# Side-chain changes in an antibody Fv against ribosomal protein bL25

The target was large ribosomal subunit protein bL25 (rplY) from Marinomonas sp.

Target sequence: MSLSINAVARTQEGKGASRRLRNEGLVPAVIYGGETAPVSISFKDNELLKAVGTPGFLTGLVEVTVEGKTEQVLVKALQRHPSTGAVMHMDLQRAQADKAITTRVPLSFINAAQSEGVSKQGGRLTVESKLAEVRCLPANLPEVLTVDVIKGQLDQIFHLSDVILPEGVELVSLLKGEDHDQPIARIGKSKR

Starting Fv, with VH and VL each numbered sequentially: VH: QVQLVQSGAEVKKPGASVKLSCKASGYTFTKYHINWVRQAPGKGLEWIARINPNTGKTMYNEKFKGRATLTADKSTSTAYMQLSSLRSEDTAVYFCARDTWTYTPSGYPEYFDYWGQGTTVTVSS VL: DIVMTQSPSSLSASVGDRVTITCKASYNISNYVAWYQQKPGKAPKALIYAASSLQSGVPDRFTGSGSGTDFTLTISSLQPEDFADYFCQQGYEMPYTFGGGTKVEIK

A model of the two together, with the target as the first chain:
């Protein structure tokens, strides 16, 4: 599913200009990468707030329209006010159809309730990682990656290698060997 | 405080083997990987291999697979690299380096944060 | 293997100059780049990790930037101790690979 948002090009940059934009209900951002020069833009705060709350916006491809011209981008960085949580700035990276991208994708753990560890052995699934970093072409970018824990036993630890991968999708951590097959969830004793 | 101290210079003939050592101090040896990197005279850096000192698991650059062997001794906090079937093009300074990988990910890509002083290996007939 | 193409291979500069070194990866490697300084007869020393994060104890005149394929190391005001060789390194996938290096010499 592709998400979209409209933006306005901006020419004013720097701390003072960014502060004035935010006072006017705009959030500064930059689109960079690819073979084109970086473009400074702004989003309407209310539209961005809604978009950030939408599943897939922070982890998937987003279409950004600037003055009628549409670009596909990934959210690479998001800066929030430390006390209010308001978005203060966004860094967006251009995606090219023939160039692999690296981004974080949500993990979904399914069938925990039906597992022996949870249903019969008094266990509870504890999720330790909610995201995994993937490499793929933009067209192959999944919205979510699934970990099926149906066969889970009490005290079992699930790792990145347990993630179900669509064709054309790789886990970046595993490109560096078995020691990077880190834990992502476990079935541990319930704390009732 | 973190320190990697390497063994002294070696002169070898073609076809011989060399075993280099790298003694670690100032940190928990088994918590970090040790990498080996070489630099031929006037050349850039070339990664050879990596060892997990806790488990003994290794990864090798394919260029060196079959000739390089990494081991580690937990009791002495020392990593070793043996390079066999030496050729003149193996003449280089060999570095050991700690990378920042740990079982509990820091959220940062790993890099080589501490390096040994290097060991010169000269291969000549 | 990911090729790290570093430029220039050498440059001459004066104390106080702003120096820029670039590194281009043959593949999108996100921010998996580190930069090292190496003085003659010495081991490399880490300057920058994760493309833009400053290693502890490194002066803030060193700045790293970039993501994806294009990366830059900048020295904002060159000091006498900064005349050295500089290398980028990708940490995205095995085998780890380095740029060819940039020698920064006194003018």
């Amino acid at each position: 599913m592709s998400l979209s948002i409209n933006a306005v090009a901006r020419t004013q940059e720097g701390k003072g200009a960014s502060r004035r934009l935010r006072n006017e209900g705009l959030v500064p951002a930059v689109i960079y990468g690819g073979e084109t020069a970086p473009v400074s833009i702004s989003f309407k705060d209310n539209e961005l707030l809604k978009a950030v709350g939408t599943p897939g916006f922070l982890t998937g491809l987003v279409e950004v329209t600037v003055e009628g011209k549409t670009e596909q981008v990934l959210v690479k960085a998001l800066q929030r006010h430390p006390s209010t949580g308001a978005v203060m700035h966004m860094d967006l990276q251009r995606a090219q159809a023939d160039k692999a991208i690296t981004t974080r994708v949500p993990l979904s753990f399914i069938n925990a309730a039906q597992s022996e560890g949870v249903s019969k052995q008094g266990g509870r699934l504890t999720v330790e990682s909610k995201l995994a970093e993937v490499r793929c072409l933009p067209a192959n970018l999944p919205e979510v990656l699934t970990v099926d824990v149906i066969k889970g036993q009490l005290d079992q630890i699930f790792h990145l290698s347990d993630v179900i991968l669509p064709e054309g999708v790789e886990l970046v951590s595993l490109l560096k060997g078995e020691d990077h097959d880190q834990p992502i969830a476990r079935i541990g004793k319930s704390k009732r | 405080q973190v320190q990697l101290v390497q063994s002294g210079a070696e002169v070898k003939k073609p076809g011989a083997s060399v075993k280099l050592s790298c003694k670690a101090s100032g940190y928990t040896f088994t918590k970090y990987h040790i990498n080996w990197v070489r630099q031929a005279p006037g050349k850039g850096l070339e990664w050879i291999a990596r060892i997990n000192p806790n488990t003994g698991k290794t990864m090798y650059n394919e260029k060196f697979k079959g000739r390089a062997t990494l081991t580690a001794d937990k009791s002495t906090s020392t990593a070793y690299m043996q390079l066999s079937s030496l050729r003149s093009e193996d003449t280089a300074v060999y570095f050991c380096a700690r990378d920042t990988w740990t079982y509990t990910p820091s959220g940062y890509p790993e890099y080589f944060d501490y390096w040994g002083q290097g060991t010169t290996v000269t291969v000549s007939s | 293997d990911i090729v790290m193409t570093q430029s220039p291979s050498s440059l001459s500069a004066s104390v106080g100059d702003r120096v820029t070194i670039t590194c281009k990866a043959s593949y999108n490697i996100s921010n998996y780049v580190a930069w090292y300084q190496q003085k003659p007869g010495k081991a490399p020393k880490a300057l920058i990790y994760a493309a833009s994060s400053l290693q502890s104890g490194v002066p803030d005149r060193f700045t790293g930037s970039g993501s994806g394929t294009d990366f830059t190391l900048t020295i904002s005001s060159l000091q006498p101790e900064d005349f050295a060789d500089y290398f980028c390194q990708q940490g995205y996938e095995m085998p780890y690979t380095f740029g060819g290096g940039t020698k920064v010499e006194i003018k």

All structures and binding effects were predicted from computer-generated interfaces, and none was measured.

## 1. VL Y27F and VL G91V

VL Y27 lay against target A100 and R135, and the VL G91 backbone hydrogen-bonded to target K176. With phenylalanine and valine in their places, the binder was expected to bind about as avidly as the parent sequence, which was retained.

Both positions kept their contacts, suggesting that neither the tyrosine hydroxyl nor glycine's small size was essential.

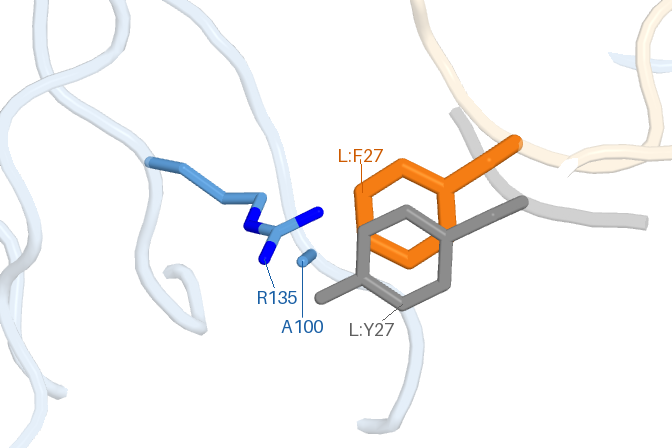
VL Y27F beside target A100 and R135, with the old side chain gray, the new one orange and target residues blue. The close-ups each come from a single predicted structure, whose polar contacts are dashed; the text counts only contacts that most of the models share.

## 2. VL G91K and VL E93Q

This variant changed VL G91, the backbone partner of target K176, and VL E93, which formed a salt bridge with target R135 and touched L175. The predicted result was essentially unaltered binding, and neither change was kept.

VL K91 preserved the backbone bond, while VL Q93 hydrogen-bonded to target R135 and still touched L175. A neutral polar partner apparently sufficed for that arginine.

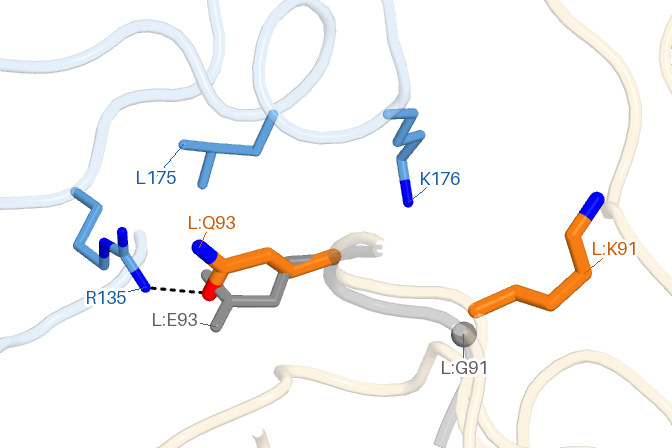
VL E93Q and VL G91K with target R135, L175 and K176.

## 3. VH E110Q and VL G91K

VH E110 rested against target K176 and H180, with a salt bridge to the first and a hydrogen bond to the second. Changing it together with VL G91, another partner of that lysine, was predicted to impair binding severely, so the parent sequence stood.

The complex could not be modelled reliably. Since VL K91 had been tolerated in variant 2, I suspected the lost negative charge, although VH E110Q was never tested alone.

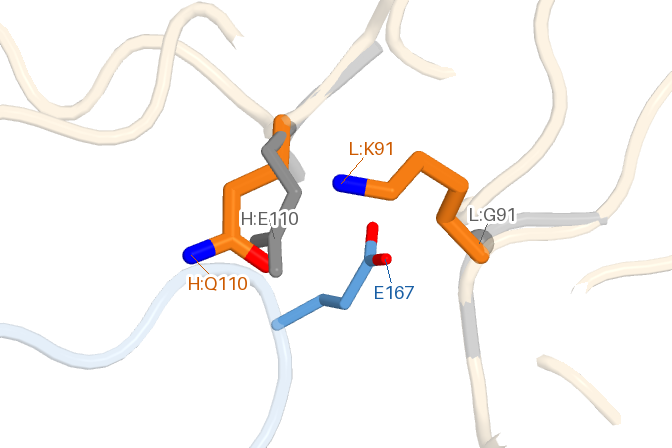
VH E110Q and VL G91K with target E167, the old binder superposed on the new pose.

## 4. VH T104E and VL G91T

VH T104 had no consistent target contact, and VL G91 made its backbone bond to target K176. The binder carrying both changes was expected to bind more avidly, and it became the parent sequence.

VL T91 kept the bond. Target Q182 gained packing from VH W101 and a backbone hydrogen bond from VH T102, and VL Y32 reached target V172, though VH H33 lost its hydrogen bond to target D179. VH E104 itself sat near the like charge of target E128, so its contacts did not explain the gain. The loops may have settled more favorably, but neither change could be credited alone.

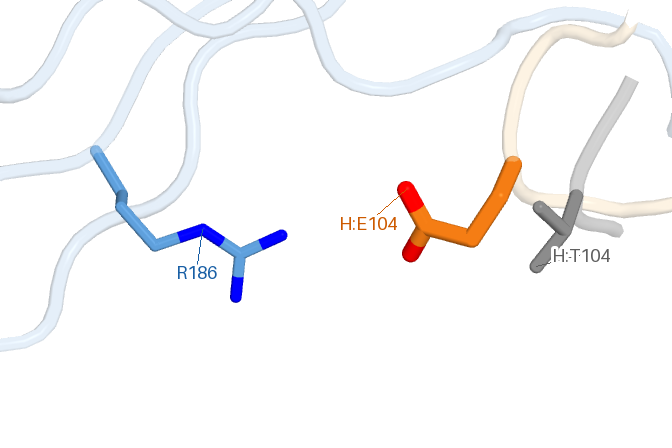
VH T104E with target R186.

## 5. VH Y103L

VH Y103 hydrogen-bonded to target H159, rested on P183 and made a backbone bond to Q182. Leucine produced slightly weaker predicted binding and was dropped.

VH L103 found no stable partner, and the neighboring contacts with target Q182 disappeared. Leucine probably lacked the reach and polar tip to hold this loop in place, while new hydrogen bonds to target D179 may have softened the loss.

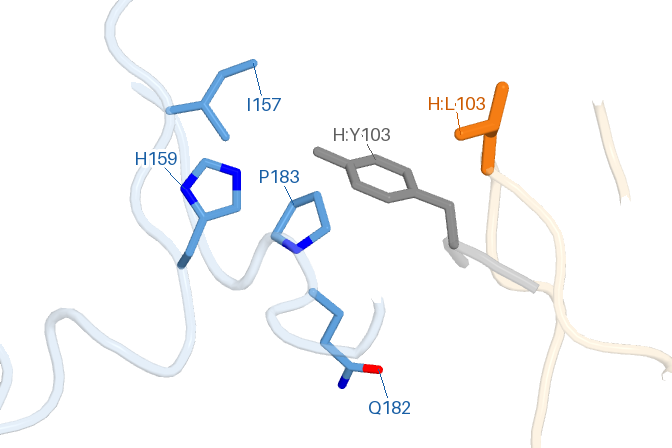
VH Y103L with target I157, H159, Q182 and P183.

## 6. VL Y92D

VL Y92 nestled among target T102, R135, V172 and L175, hydrogen-bonding to the threonine. Aspartate was predicted to impair binding greatly, and the tyrosine stayed.

No dependable pose emerged. A short carboxylate presumably could not fill this partly hydrophobic site, even with an arginine nearby.

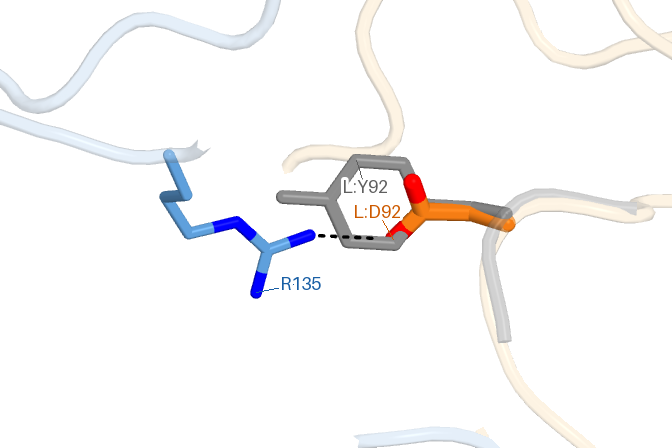
VL Y92D with target R135, the old binder overlaid on the new pose.

## 7. VL S30Q

VL S30 made a modest contact with target T102. With glutamine there, the binder was expected to bind far less avidly than the parent sequence, so serine remained.

The placement of the Fv became uncertain, leaving no contacts to interpret. My inference was that the longer side chain did not fit so close to the target strand.

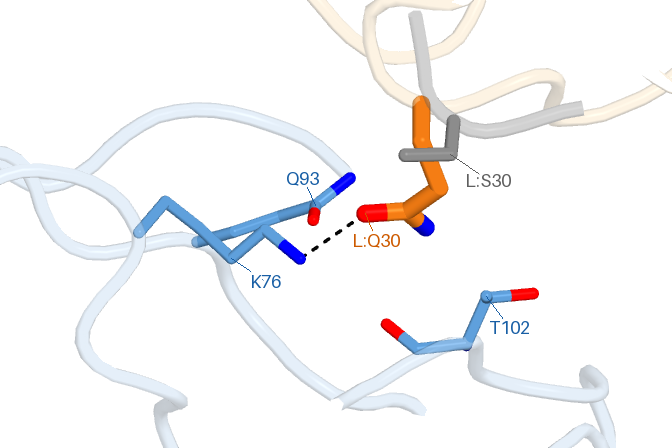
VL S30Q with target K76, Q93 and T102.

## 8. VL Y27M

In the current parent sequence, VL Y27 no longer touched the target consistently. Methionine left computed binding about the same and was not adopted.

VL M27 lay against target R135, but nonpolar contact with that arginine seemed to add little, much as with phenylalanine earlier.

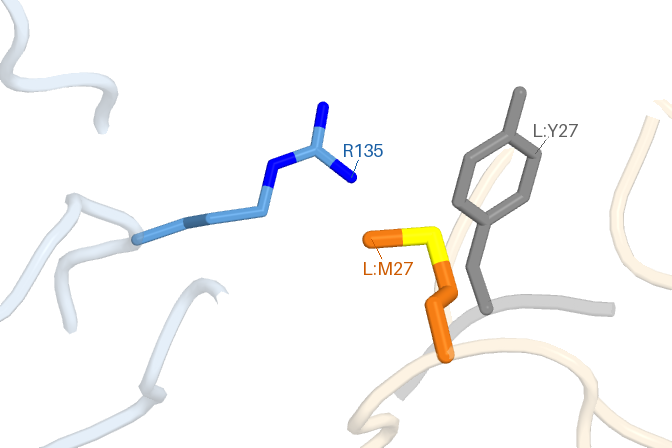
VL Y27M with target R135.

## 9. VL Y27Q

The same unengaged VL Y27 was next changed to glutamine. This was predicted to improve binding, and it was carried forward.

VL Q27 hydrogen-bonded to target R135, with no other contacts altered. Its amide oxygen likely suited the guanidinium group better than the packing offered by an aromatic ring or methionine.

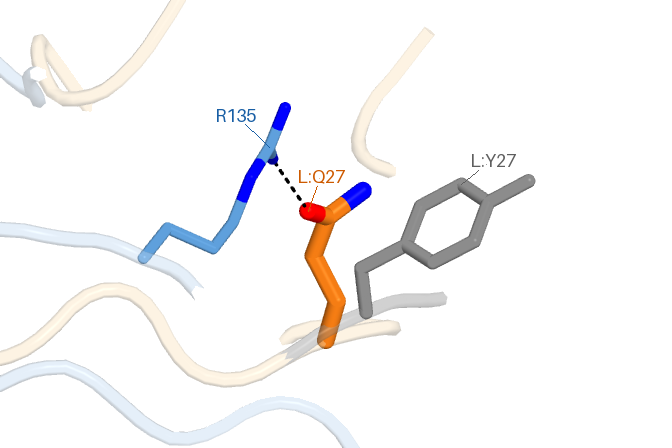
VL Y27Q with target R135.

## 10. VL N28Y and VL Y96K

VL N28 hydrogen-bonded to target T102, and VL Y96 lay against target K176. The binder with both changes was expected to bind far less avidly, and the parent sequence was kept.

The model gave no trustworthy arrangement. VL K96 may have repelled target K176, or VL Y28 may have crowded the strand around target T102; this variant could not separate the two.

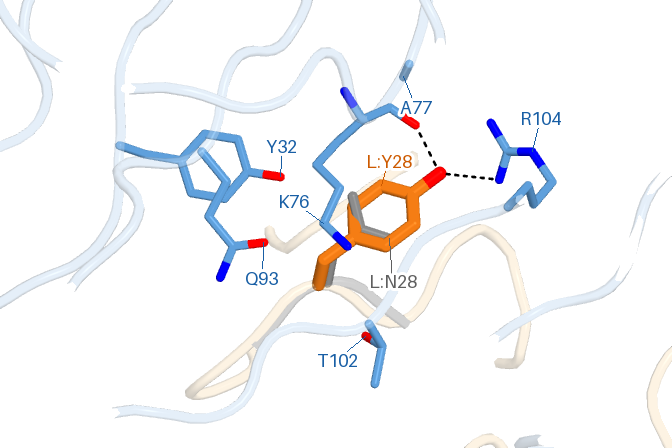
VL N28Y with target Y32, K76, A77, Q93, T102 and R104, the old binder superposed on the new pose.

## 11. VH N52T and VL N28E

VH N52 touched target D179, while VL N28 had its hydrogen bond to target T102. Together, the changes produced tighter predicted binding, and both entered the parent sequence.

VL E28 kept the bond and lay along target A100, I101 and T102. VH T52 only grazed target D179, which gained a salt bridge from VH R50 and packing from VH M59. These gains plausibly outweighed the contacts that CDR-H3 lost with target H159, D179 and Q182, though each change's share was unresolved.

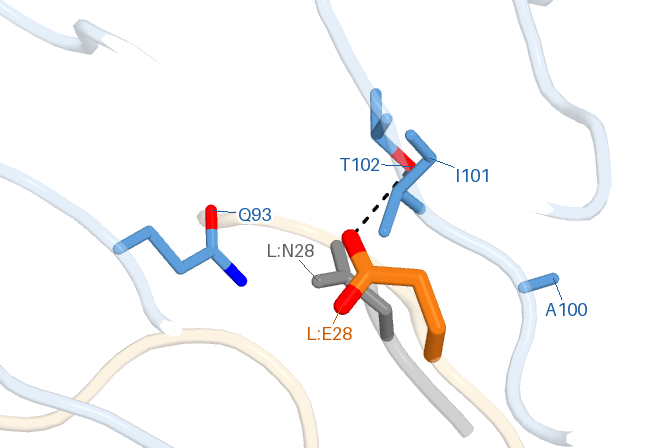
VL N28E with target Q93, A100, I101 and T102.

## 12. VH Y103R

By now VH Y103 only brushed target Q182 and P183. Arginine was predicted to make no appreciable difference to binding and was not retained.

VH R103 hydrogen-bonded to target H159 and the backbone of target D181. The cost of desolvating and ordering a flexible, charged side chain may have cancelled the benefit.

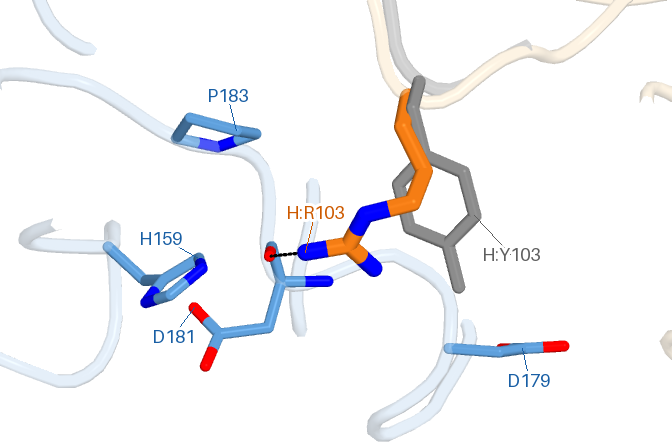
VH Y103R with target H159, D179, D181 and P183.

## 13. VH P105H and VH E110Y

VH P105 scarcely reached target Q182, whereas VH E110 held its salt bridge to target K176 and hydrogen bond to H180. With both changed, the binder was expected to bind less avidly than the parent sequence and was set aside.

VH H105 made no lasting contact. VH Y110 lay against target K176 and H180 without either polar interaction, and VL Y96 lost touch with the lysine. As in variant 3, this pointed to the missing carboxylate, although removing proline could also have loosened the loop.

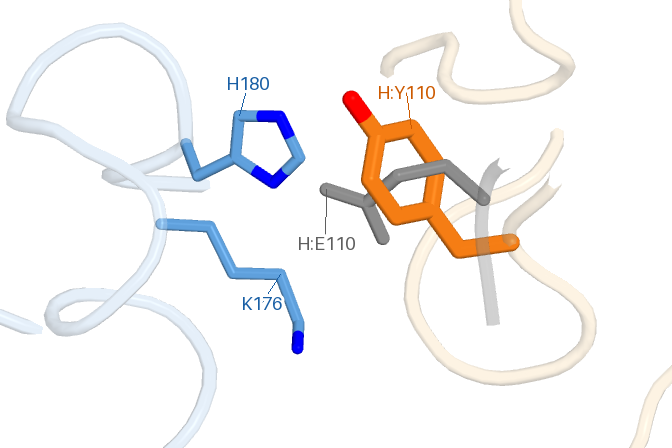
VH E110Y with target K176 and H180.

## 14. VH W101Y

VH W101 rested against target H180 and Q182. Tyrosine gave practically unaltered predicted binding, so tryptophan stayed.

VH Y101 still touched target H180 but not Q182, suggesting that a smaller aromatic ring supplied most of the useful packing.

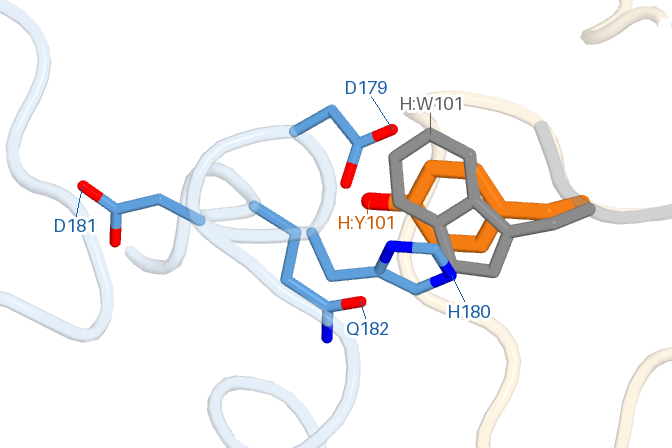
VH W101Y with target D179, H180, D181 and Q182.

## The final design and what the target favored

The best design was variant 11, carrying VH N52T and T104E with VL Y27Q, N28E and G91T. It was predicted to bind far better than the starting Fv, and its interface was modelled with confidence.

Final sequence: VH: QVQLVQSGAEVKKPGASVKLSCKASGYTFTKYHINWVRQAPGKGLEWIARITPNTGKTMYNEKFKGRATLTADKSTSTAYMQLSSLRSEDTAVYFCARDTWTYEPSGYPEYFDYWGQGTTVTVSS VL: DIVMTQSPSSLSASVGDRVTITCKASQEISNYVAWYQQKPGKAPKALIYAASSLQSGVPDRFTGSGSGTDFTLTISSLQPEDFADYFCQQTYEMPYTFGGGTKVEIK

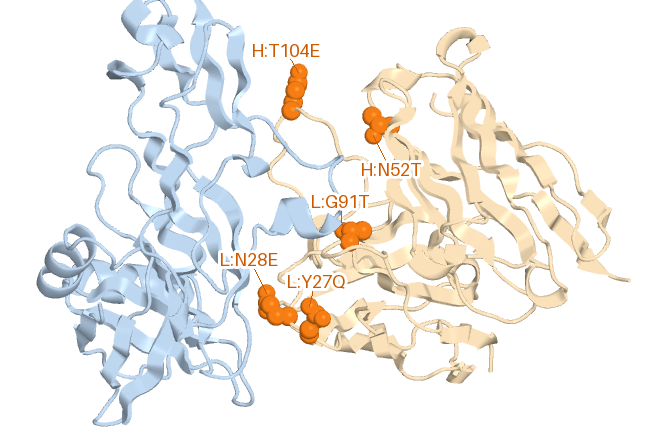
The final complex, with the target pale blue, the binder pale orange and side chains differing from the start as orange spheres.

Along target residues 176 to 182, the predictions favored complementary charges supported by packing. Target K176 was held by acidic VH E110 alongside VL M94 and Y96, and target D179 by basic VH R50 alongside VH H33, K57 and M59. Either tryptophan or tyrosine served at VH 101 against target H180.

Around target T102 and R135, they favored a large aromatic at VL 92, a small residue at VL 30, glutamine at VL 27 and a hydrogen-bond acceptor at VL 93, with VL Y32 bonding to target E133 nearby. Glutamate at VL 28 and VH 104 and threonine at VH 52 and VL 91 were favored only as parts of paired changes.

The predictions argued against aspartate at VL 92, a longer side chain at VL 30 and, mildly, leucine at VH 103. They also disfavored both pairs that removed the VH 110 carboxylate, and the pairing of tyrosine at VL 28 with lysine at VL 96.